Interviewer: Which surface does this minibinder cover on its target, an archaeal CggR N-terminal DNA binding domain-containing protein?

Target sequence: MVFERIENELELLERHIIVLQKVIKNAPVGIRKIADETKISKHKIRYSLRVLEHKGMITPTAHGANPTEKAREFQEQLEDKINRIKEKIEELENKIYK

Starting binder: GDEDEDDDWSRDDEALKALVESEIAFAESVIRRVRRIADDGDDDDDDDVDEDDNEELLEAMLKTAPYVVLFGDNETLDLYLDVLFRLLV

Predicted structure:
């Protein structure tokens, strides 16, 4: 149903953000260390890193992934984006609750 | 090899690269649809919106929502959420 789809996509979003934040904090960092710290499977981490790389958020090196300036800009904007989403969800709850 | 690898980037996978490119291209097409709606300001005067078309749009928007949050600007995010809410309600 729609809520199961929403939950799946929220998990994907969360994973991309967690992986990106690990790269920002611990660069250079590889898949093994991210998996150990987050308990996310390696294949899911590889997928997230490839998405982030394709969009210019990280770059690969011999010792793992490094963040780009675009990644830091996203981190600065993240709180505002989350607040916008929370406001929309709150509006939806008000309509349903009533 | 199956020896110790220094980094896991050595597991290069053409299928994974193709999958990522395909999913990003799809997300960008959905974003373009949403932005075209905003840029036109008006729909065609067609009021007969098929519920299956709305369900398909909802599914496409849900699948691409992580991409919009991660990579879209705030204007696109606001518009995306407004449309998404209308389809959910």
């Amino acid at each position: 149903m729609v809520f199961e789809r929403i939950e799946n996509e929220l998990e994907l979003l969360e994973r991309h953000i967690i992986v990106l934040q690990k790269v920002i904090k611990n660069a250079p960092v590889g898949i093994r260390k991210i998996a150990d710290e987050t308990k996310i499977s390696k294949h899911k981490i590889r997928y997230s890193l490839r998405v982030l790389e394709h969009k210019g958020m990280i770059t690969p090196t011999a010792h793992g992934a490094n963040p780009t300036e675009k990644a830091r800009e996203f981190q600065e904007q993240l709180e505002d984006k989350i607040n916008r989403i929370k406001e929309k969800i709150e509006e939806l709850e008000n309509k349903i609750y009533k | 090899g199956d020896e110790d690898e220094d980094d896991d980037w050595s597991r290069d996978d053409e299928a994974l690269k193709a999958l990522v490119e395909s999913e990003i291209a799809f997300a960008e097409s959905v974003i373009r649809r949403v932005r075209r709606i905003a840029d036109d300001g008006d729909d065609d005067d067609d009021d007969d919106v098929d519920e299956d078309d709305n369900e398909e749009l909802l599914e496409a928007m849900l699948k691409t929502a992580p991409y919009v949050v991660l990579f879209g600007d705030n204007e696109t995010l606001d518009l995306y959420l407004d449309v998404l809410f209308r389809l959910l309600v």

Designer: A largely helical one. The binder's second helix lies along target Arg46 to Lys55, its third covers a hydrophobic patch around target Leu13 and Phe74, and its fourth follows target Lys81 to Leu92. All structures and outcomes here are computed, and none is measured.

Interviewer: Taking that binder as the baseline, what does Asp8Leu/Ser10Arg/Leu19Arg do?

Designer: It is predicted to be beneficial and becomes the baseline. Binder Arg10 reaches target Pro60, where serine had no stable partner. Leu8 makes no lasting contact, and Arg19 rests on target Tyr47 as leucine did. No substitution can take sole credit.

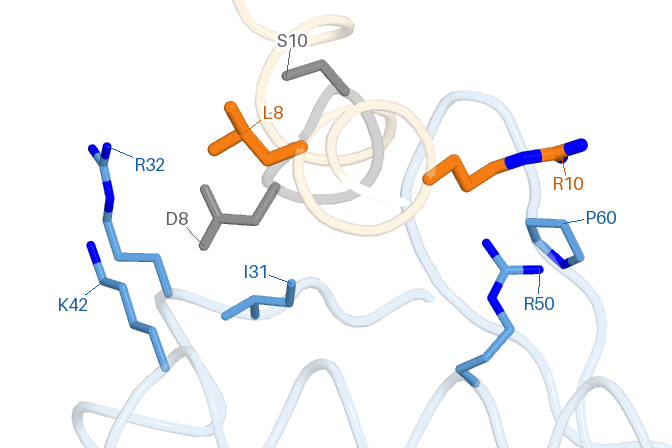
Asp8Leu/Ser10Arg near target Arg50 and Pro60, with old side chains gray, new ones orange and target residues blue. The close-ups each come from a single predicted structure, whose polar contacts are dashed; a bond that most other predictions lack is treated as absent in the text.

Interviewer: And Asp13Leu/Val68Ile/Phe71Leu?

Designer: The prediction is strongly deleterious, with no reliable placement of the binder. In the baseline, its Asp13 pairs with target Arg50, and its Phe71 nestles among target Val51, Leu52, Lys55 and Met57. Leucine may underfill that site, though the other substitutions could contribute.

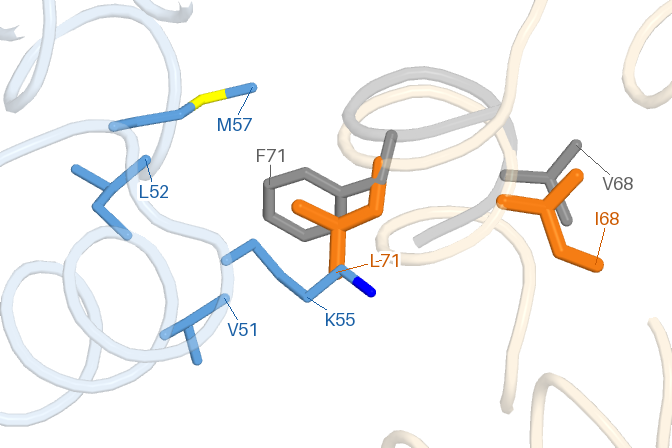
Phe71Leu/Val68Ile with target Val51, Leu52, Lys55 and Met57.

Interviewer: What about Pro66Ala/Leu70Met?

Designer: This pair is predicted to be beneficial and is carried forward. Binder Ala66 keeps target Leu12 and Leu13 and adds a backbone hydrogen bond to Glu9, plausibly because alanine has the amide hydrogen that proline lacks. The longer, flexible Met70 retains target Leu13, His16 and Phe74 while reaching Ile17 and Leu20.

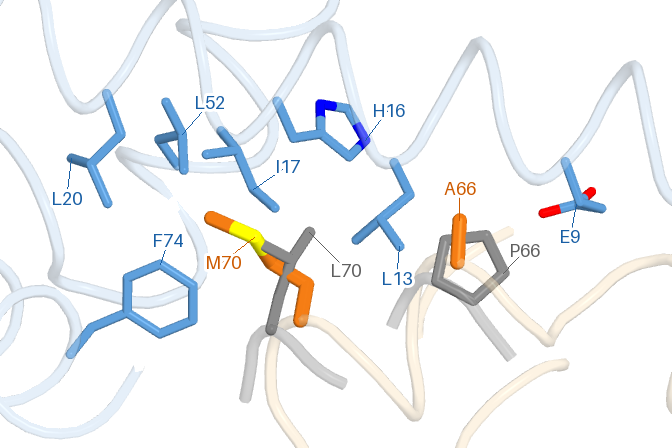
Leu70Met/Pro66Ala with target Glu9, Leu13, Ile17 and Leu20.

Interviewer: How does Leu8Met/Leu16Gly/Leu88Lys fare?

Designer: It is predicted to be deleterious, so the baseline stands. Binder Leu16 lies against target Arg46, Tyr47 and Arg50, whereas glycine only grazes Arg50 and may also loosen the helix. Met8 gives up target Ala62, and Lys88 finds no partner.

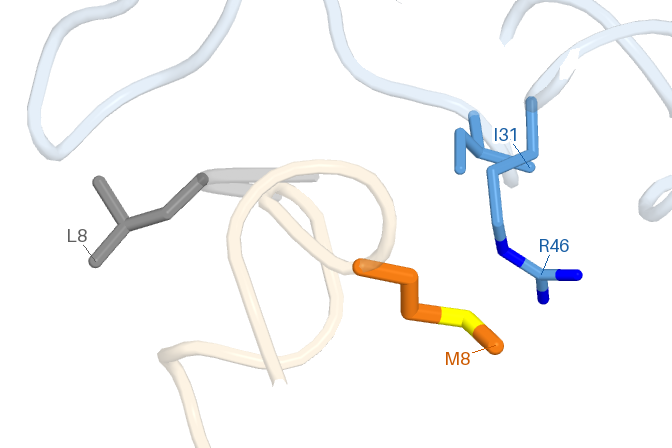
Leu8Met near target Ile31 and Arg46, with the old binder overlaid on the new pose.

Interviewer: What happens with Trp9Leu/Lys63Gly/Val69Thr?

Designer: The predicted effect is neutral, and the baseline stays. Binder Trp9 touches a broad patch including target Ile31, Leu49 and Pro60; leucine keeps only Pro60. Gly63 nearly lets go of target Arg5, and Thr69 loses target Ile85. A new salt bridge from binder Asp13 to target Arg50 may compensate.

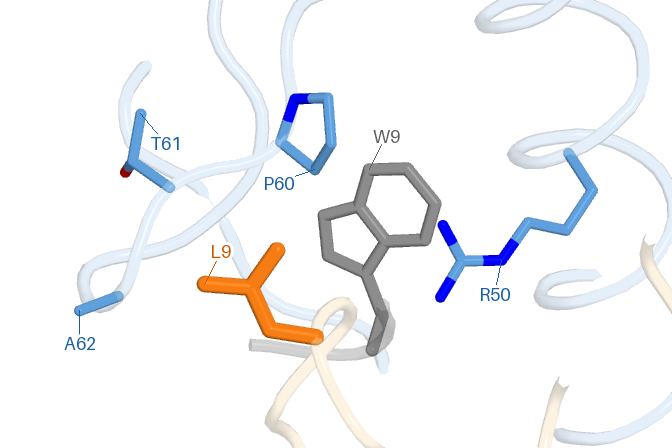
Trp9Leu near target Arg50 and Pro60, with the old binder overlaid.

Interviewer: And Glu21Asn/Leu62Arg?

Designer: That variant is predicted to be deleterious and is dropped. Binder Asn21 gains a hydrogen bond to target His54, but Arg62 largely abandons leucine's contacts with target Val2, Arg5 and Ile6. A positive charge may be unwelcome so near Arg5.

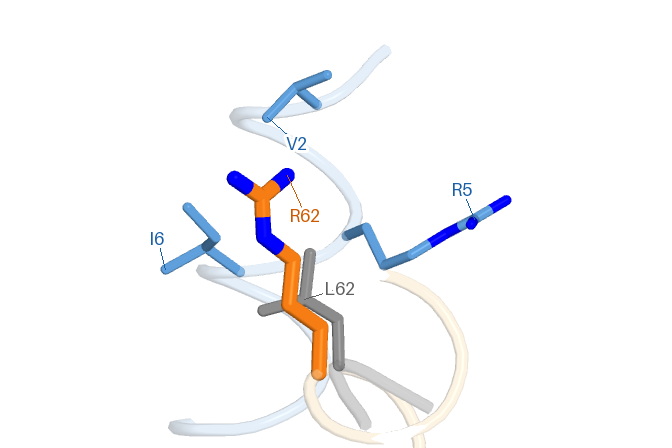
Leu62Arg beside target Val2, Arg5 and Ile6.

Interviewer: What does Tyr67Pro/Asp78Gln/Phe85Leu do?

Designer: It comes out neutral in the prediction and isn't kept. Binder Pro67 loses tyrosine's hydrogen bond to target Lys55, Gln78 turns a salt bridge with target Arg84 into a hydrogen bond, and Leu85 trades target Ile89 for Glu91. Those original contacts seem replaceable.

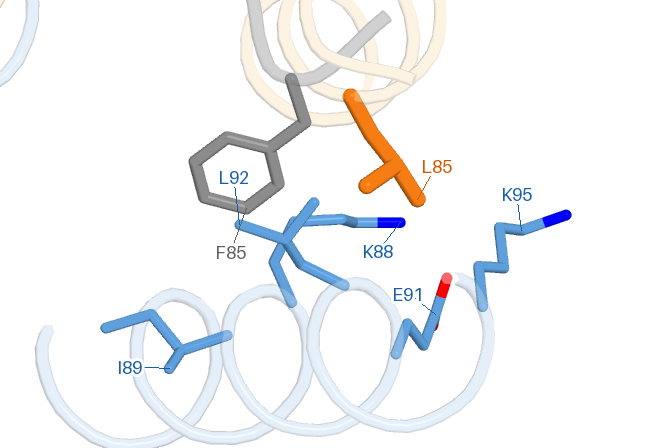
Phe85Leu among target Lys88, Ile89, Glu91 and Leu92.

Interviewer: How about Tyr67Phe/Met70Phe/Asn74Asp?

Designer: It is predicted to be deleterious, leaving the baseline in place. Binder Phe67 loses target Lys55, but so did proline without evident cost. Asp74 gains a salt bridge to target Arg84. I suspect Phe70, which exchanges target Leu20 for Leu52 and Met57 and may crowd the site that binder Phe71 occupies.

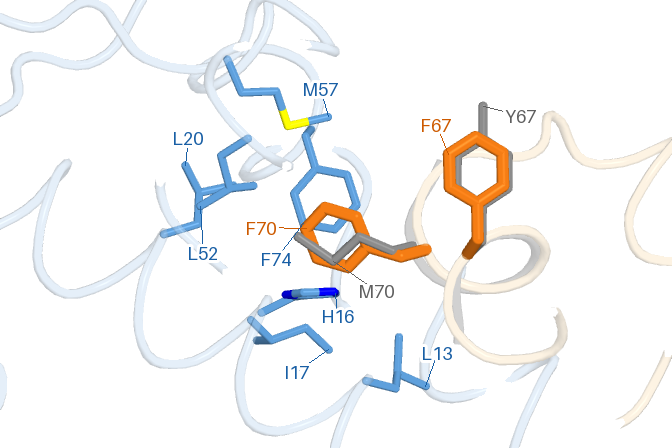
Met70Phe/Tyr67Phe with target Leu20, Leu52, Met57 and Phe74.

Interviewer: And Ile24Asp/Leu62Phe/Asn74Glu?

Designer: This is predicted to be neutral and isn't adopted. Binder Asp24 replaces packing against target Lys55 with a salt bridge, and Phe62 covers the same residues as leucine. Glu74 loses target Asp80 and Arg84, so gains and losses may cancel.

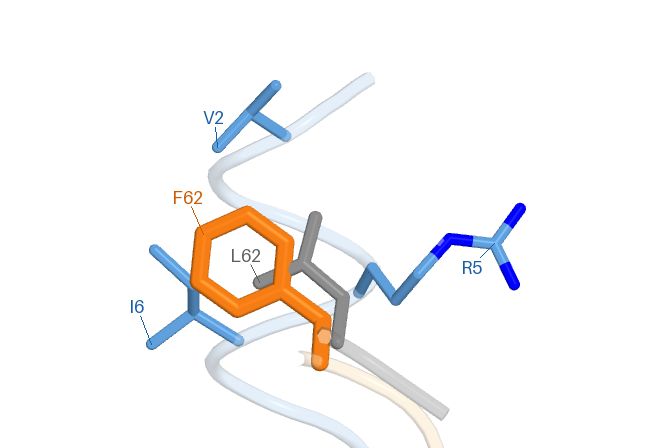
Leu62Phe beside target Val2, Arg5 and Ile6.

Interviewer: What follows from Asp7Tyr/Lys63Asn/Phe85Ile?

Designer: A neutral prediction, so the baseline holds. Binder Tyr7 touches target Gly64, where aspartate only skimmed the surface. Asn63 hydrogen-bonds to target Arg5 instead of packing against it, and Ile85 loses target Ile89.

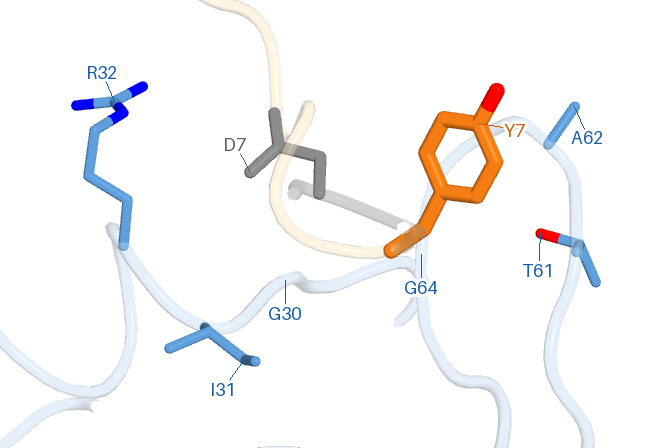
Asp7Tyr near target Ile31, Thr61 and Gly64.

Interviewer: And Asp7Tyr/Val69Ile?

Designer: That too is predicted to be neutral and is set aside. Binder Tyr7 now spreads along the target loop from Thr61 to Gly64, and Ile69 reproduces valine's contacts. Covering more of this loop apparently adds little.

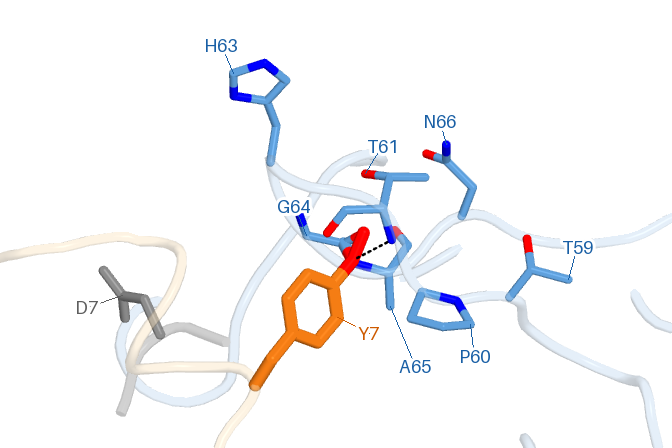
Asp7Tyr by target Thr61, His63 and Gly64, with the old binder overlaid.

Interviewer: What about Ala65Lys/Asn74Gln?

Designer: It is predicted to be strongly deleterious and is discarded. Binder Lys65 touches target Glu9 as alanine did, while Gln74 keeps target Arg84 but loses the hydrogen bond to Asp80. Those contacts don't explain so large a drop. Since the Glu74 variant lost that bond and was neutral, lysine's bulk or charge is the likelier cause.

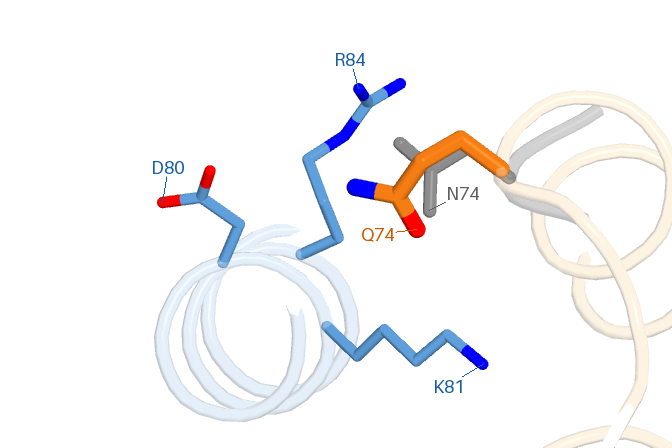
Asn74Gln with target Asp80, Lys81 and Arg84.

Interviewer: How does Leu8Asn/Trp9Phe/Arg10Ser compare?

Designer: The prediction is neutral, with no change of baseline. Binder Phe9 preserves most of tryptophan's contacts and adds a backbone hydrogen bond to target Arg50. That may offset Asn8 leaving target Ala62 and Ser10 losing arginine's salt bridge to target Glu53.

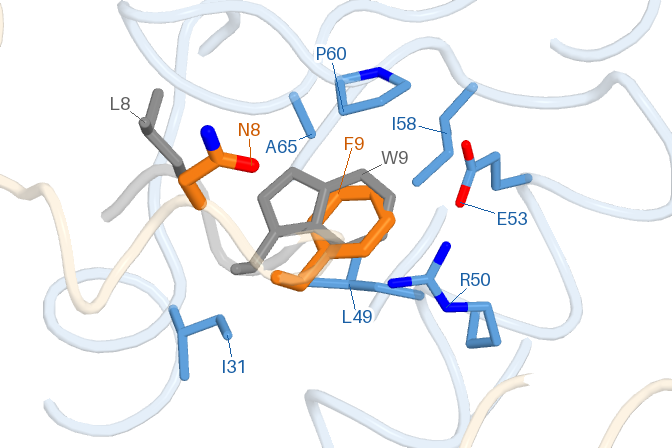
Trp9Phe/Leu8Asn with target Ile31, Leu49, Arg50 and Pro60.

Interviewer: And Glu3Tyr/Asp7Leu/Trp9Asn?

Designer: It is predicted to be neutral and goes no further. Binder Asn9 loses all of tryptophan's contacts, and Tyr3 and Leu7 offer little. Salt bridges appear from binder Glu5 to target Lys42 and binder Asp13 to target Arg50, suggesting this end of the binder can settle in several ways.

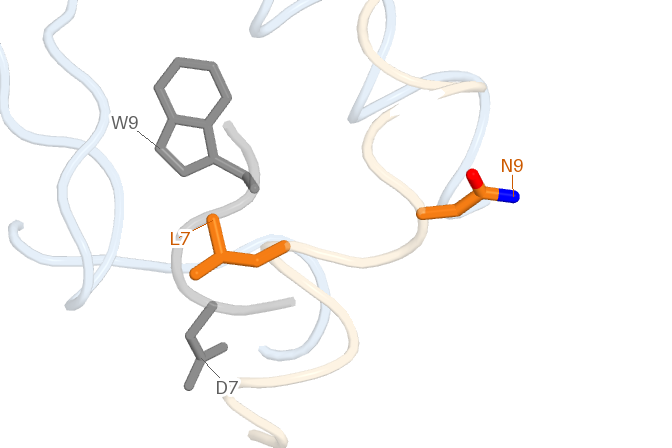
Trp9Asn/Asp7Leu with the old binder overlaid and no target residue close enough to draw.

Interviewer: What does Thr64Ala/Tyr67Pro/Met70Phe give?

Designer: A strongly deleterious prediction, so the baseline remains. Binder position 64 only brushes target Glu9 either way, and Pro67 again loses target Lys55. Phe70 again trades target Leu20 for Leu52 and Met57. Both variants carrying it fare worse, which casts suspicion on the rigid ring without isolating it.

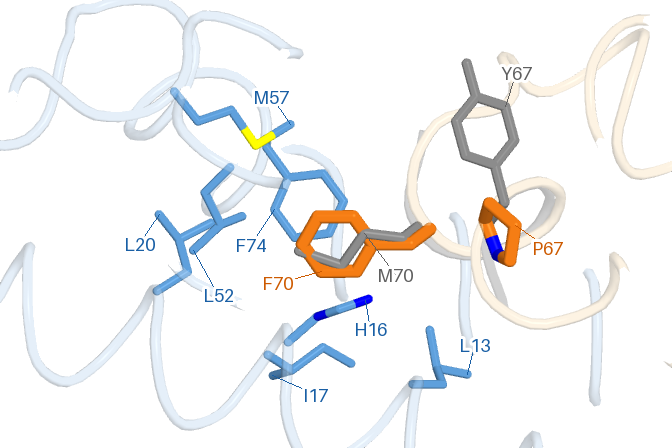
Met70Phe/Tyr67Pro with target Leu20, Leu52, Met57 and Phe74.

Interviewer: And Trp9Leu/Lys17Glu/Leu62Ala?

Designer: This variant is predicted to be beneficial and becomes the baseline. Binder Glu17 forms a salt bridge with target Arg50, which the like-charged lysine hardly reached. Leu9 keeps a smaller footprint on target Pro60 and Thr61, and Ala62 gives up most of leucine's packing. The charge reversal is a plausible source of the gain, though it never appears alone.

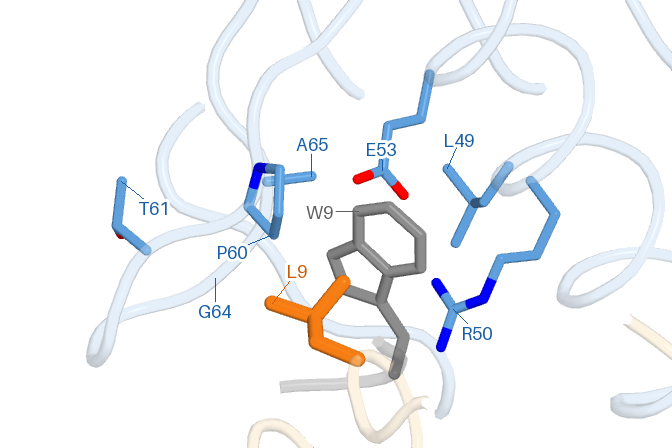
Trp9Leu near target Arg50, Pro60 and Thr61.

Interviewer: What about Asp12Ile/Lys63Ser/Phe85Ile?

Designer: It is predicted to be neutral and isn't retained. Binder positions 12 and 63 have little or no contact before or after. Ile85 again loses target Ile89 but holds Lys88 and Leu92, which seems sufficient.

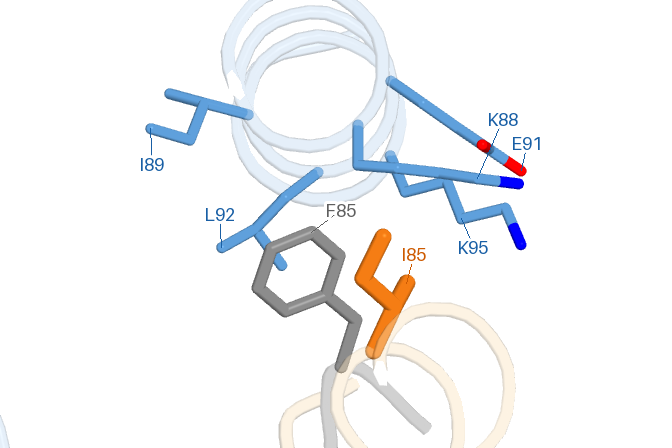
Phe85Ile among target Lys88, Ile89 and Leu92.

Interviewer: Which design is best overall?

Designer: The one combining Asp8Leu/Ser10Arg/Leu19Arg, Pro66Ala/Leu70Met and Trp9Leu/Lys17Glu/Leu62Ala. It is predicted to be far better than the start, with a confidently modelled interface.

Final binder: GDEDEDDLLRRDDEALEARVESEIAFAESVIRRVRRIADDGDDDDDDDVDEDDNEELLEAMAKTAAYVVMFGDNETLDLYLDVLFRLLV

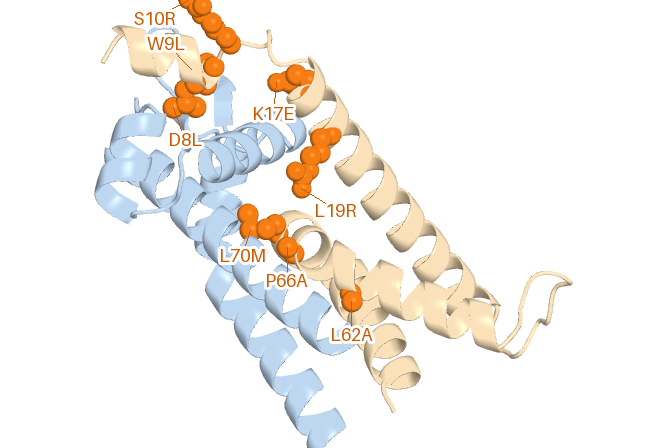
The final complex, with the target pale blue, the binder pale orange and side chains that differ from the start as orange spheres.

Interviewer: So what does this target want from a binder?

Designer: The predictions favor a closely fitted hydrophobic center: binder Ala66 bonding through its backbone to target Glu9, flexible Met70 against target Leu13, Ile17 and Phe74, and aromatic Phe71 against target Val51, Leu52 and Met57. Binder Leu16 supplies packing on target Tyr47. Around these, acidic side chains suit the target's basic ones, with binder Glu17, Glu28 and Asp82 meeting target Arg50, Lys55 and Lys88, respectively.

Binder position 9 tolerates varied side chains, and position 85 accepts several hydrophobic ones. The predictions caution against glycine at binder position 16, arginine at 62, lysine at 65, phenylalanine at 70 and leucine at 71, although each appears only alongside other substitutions.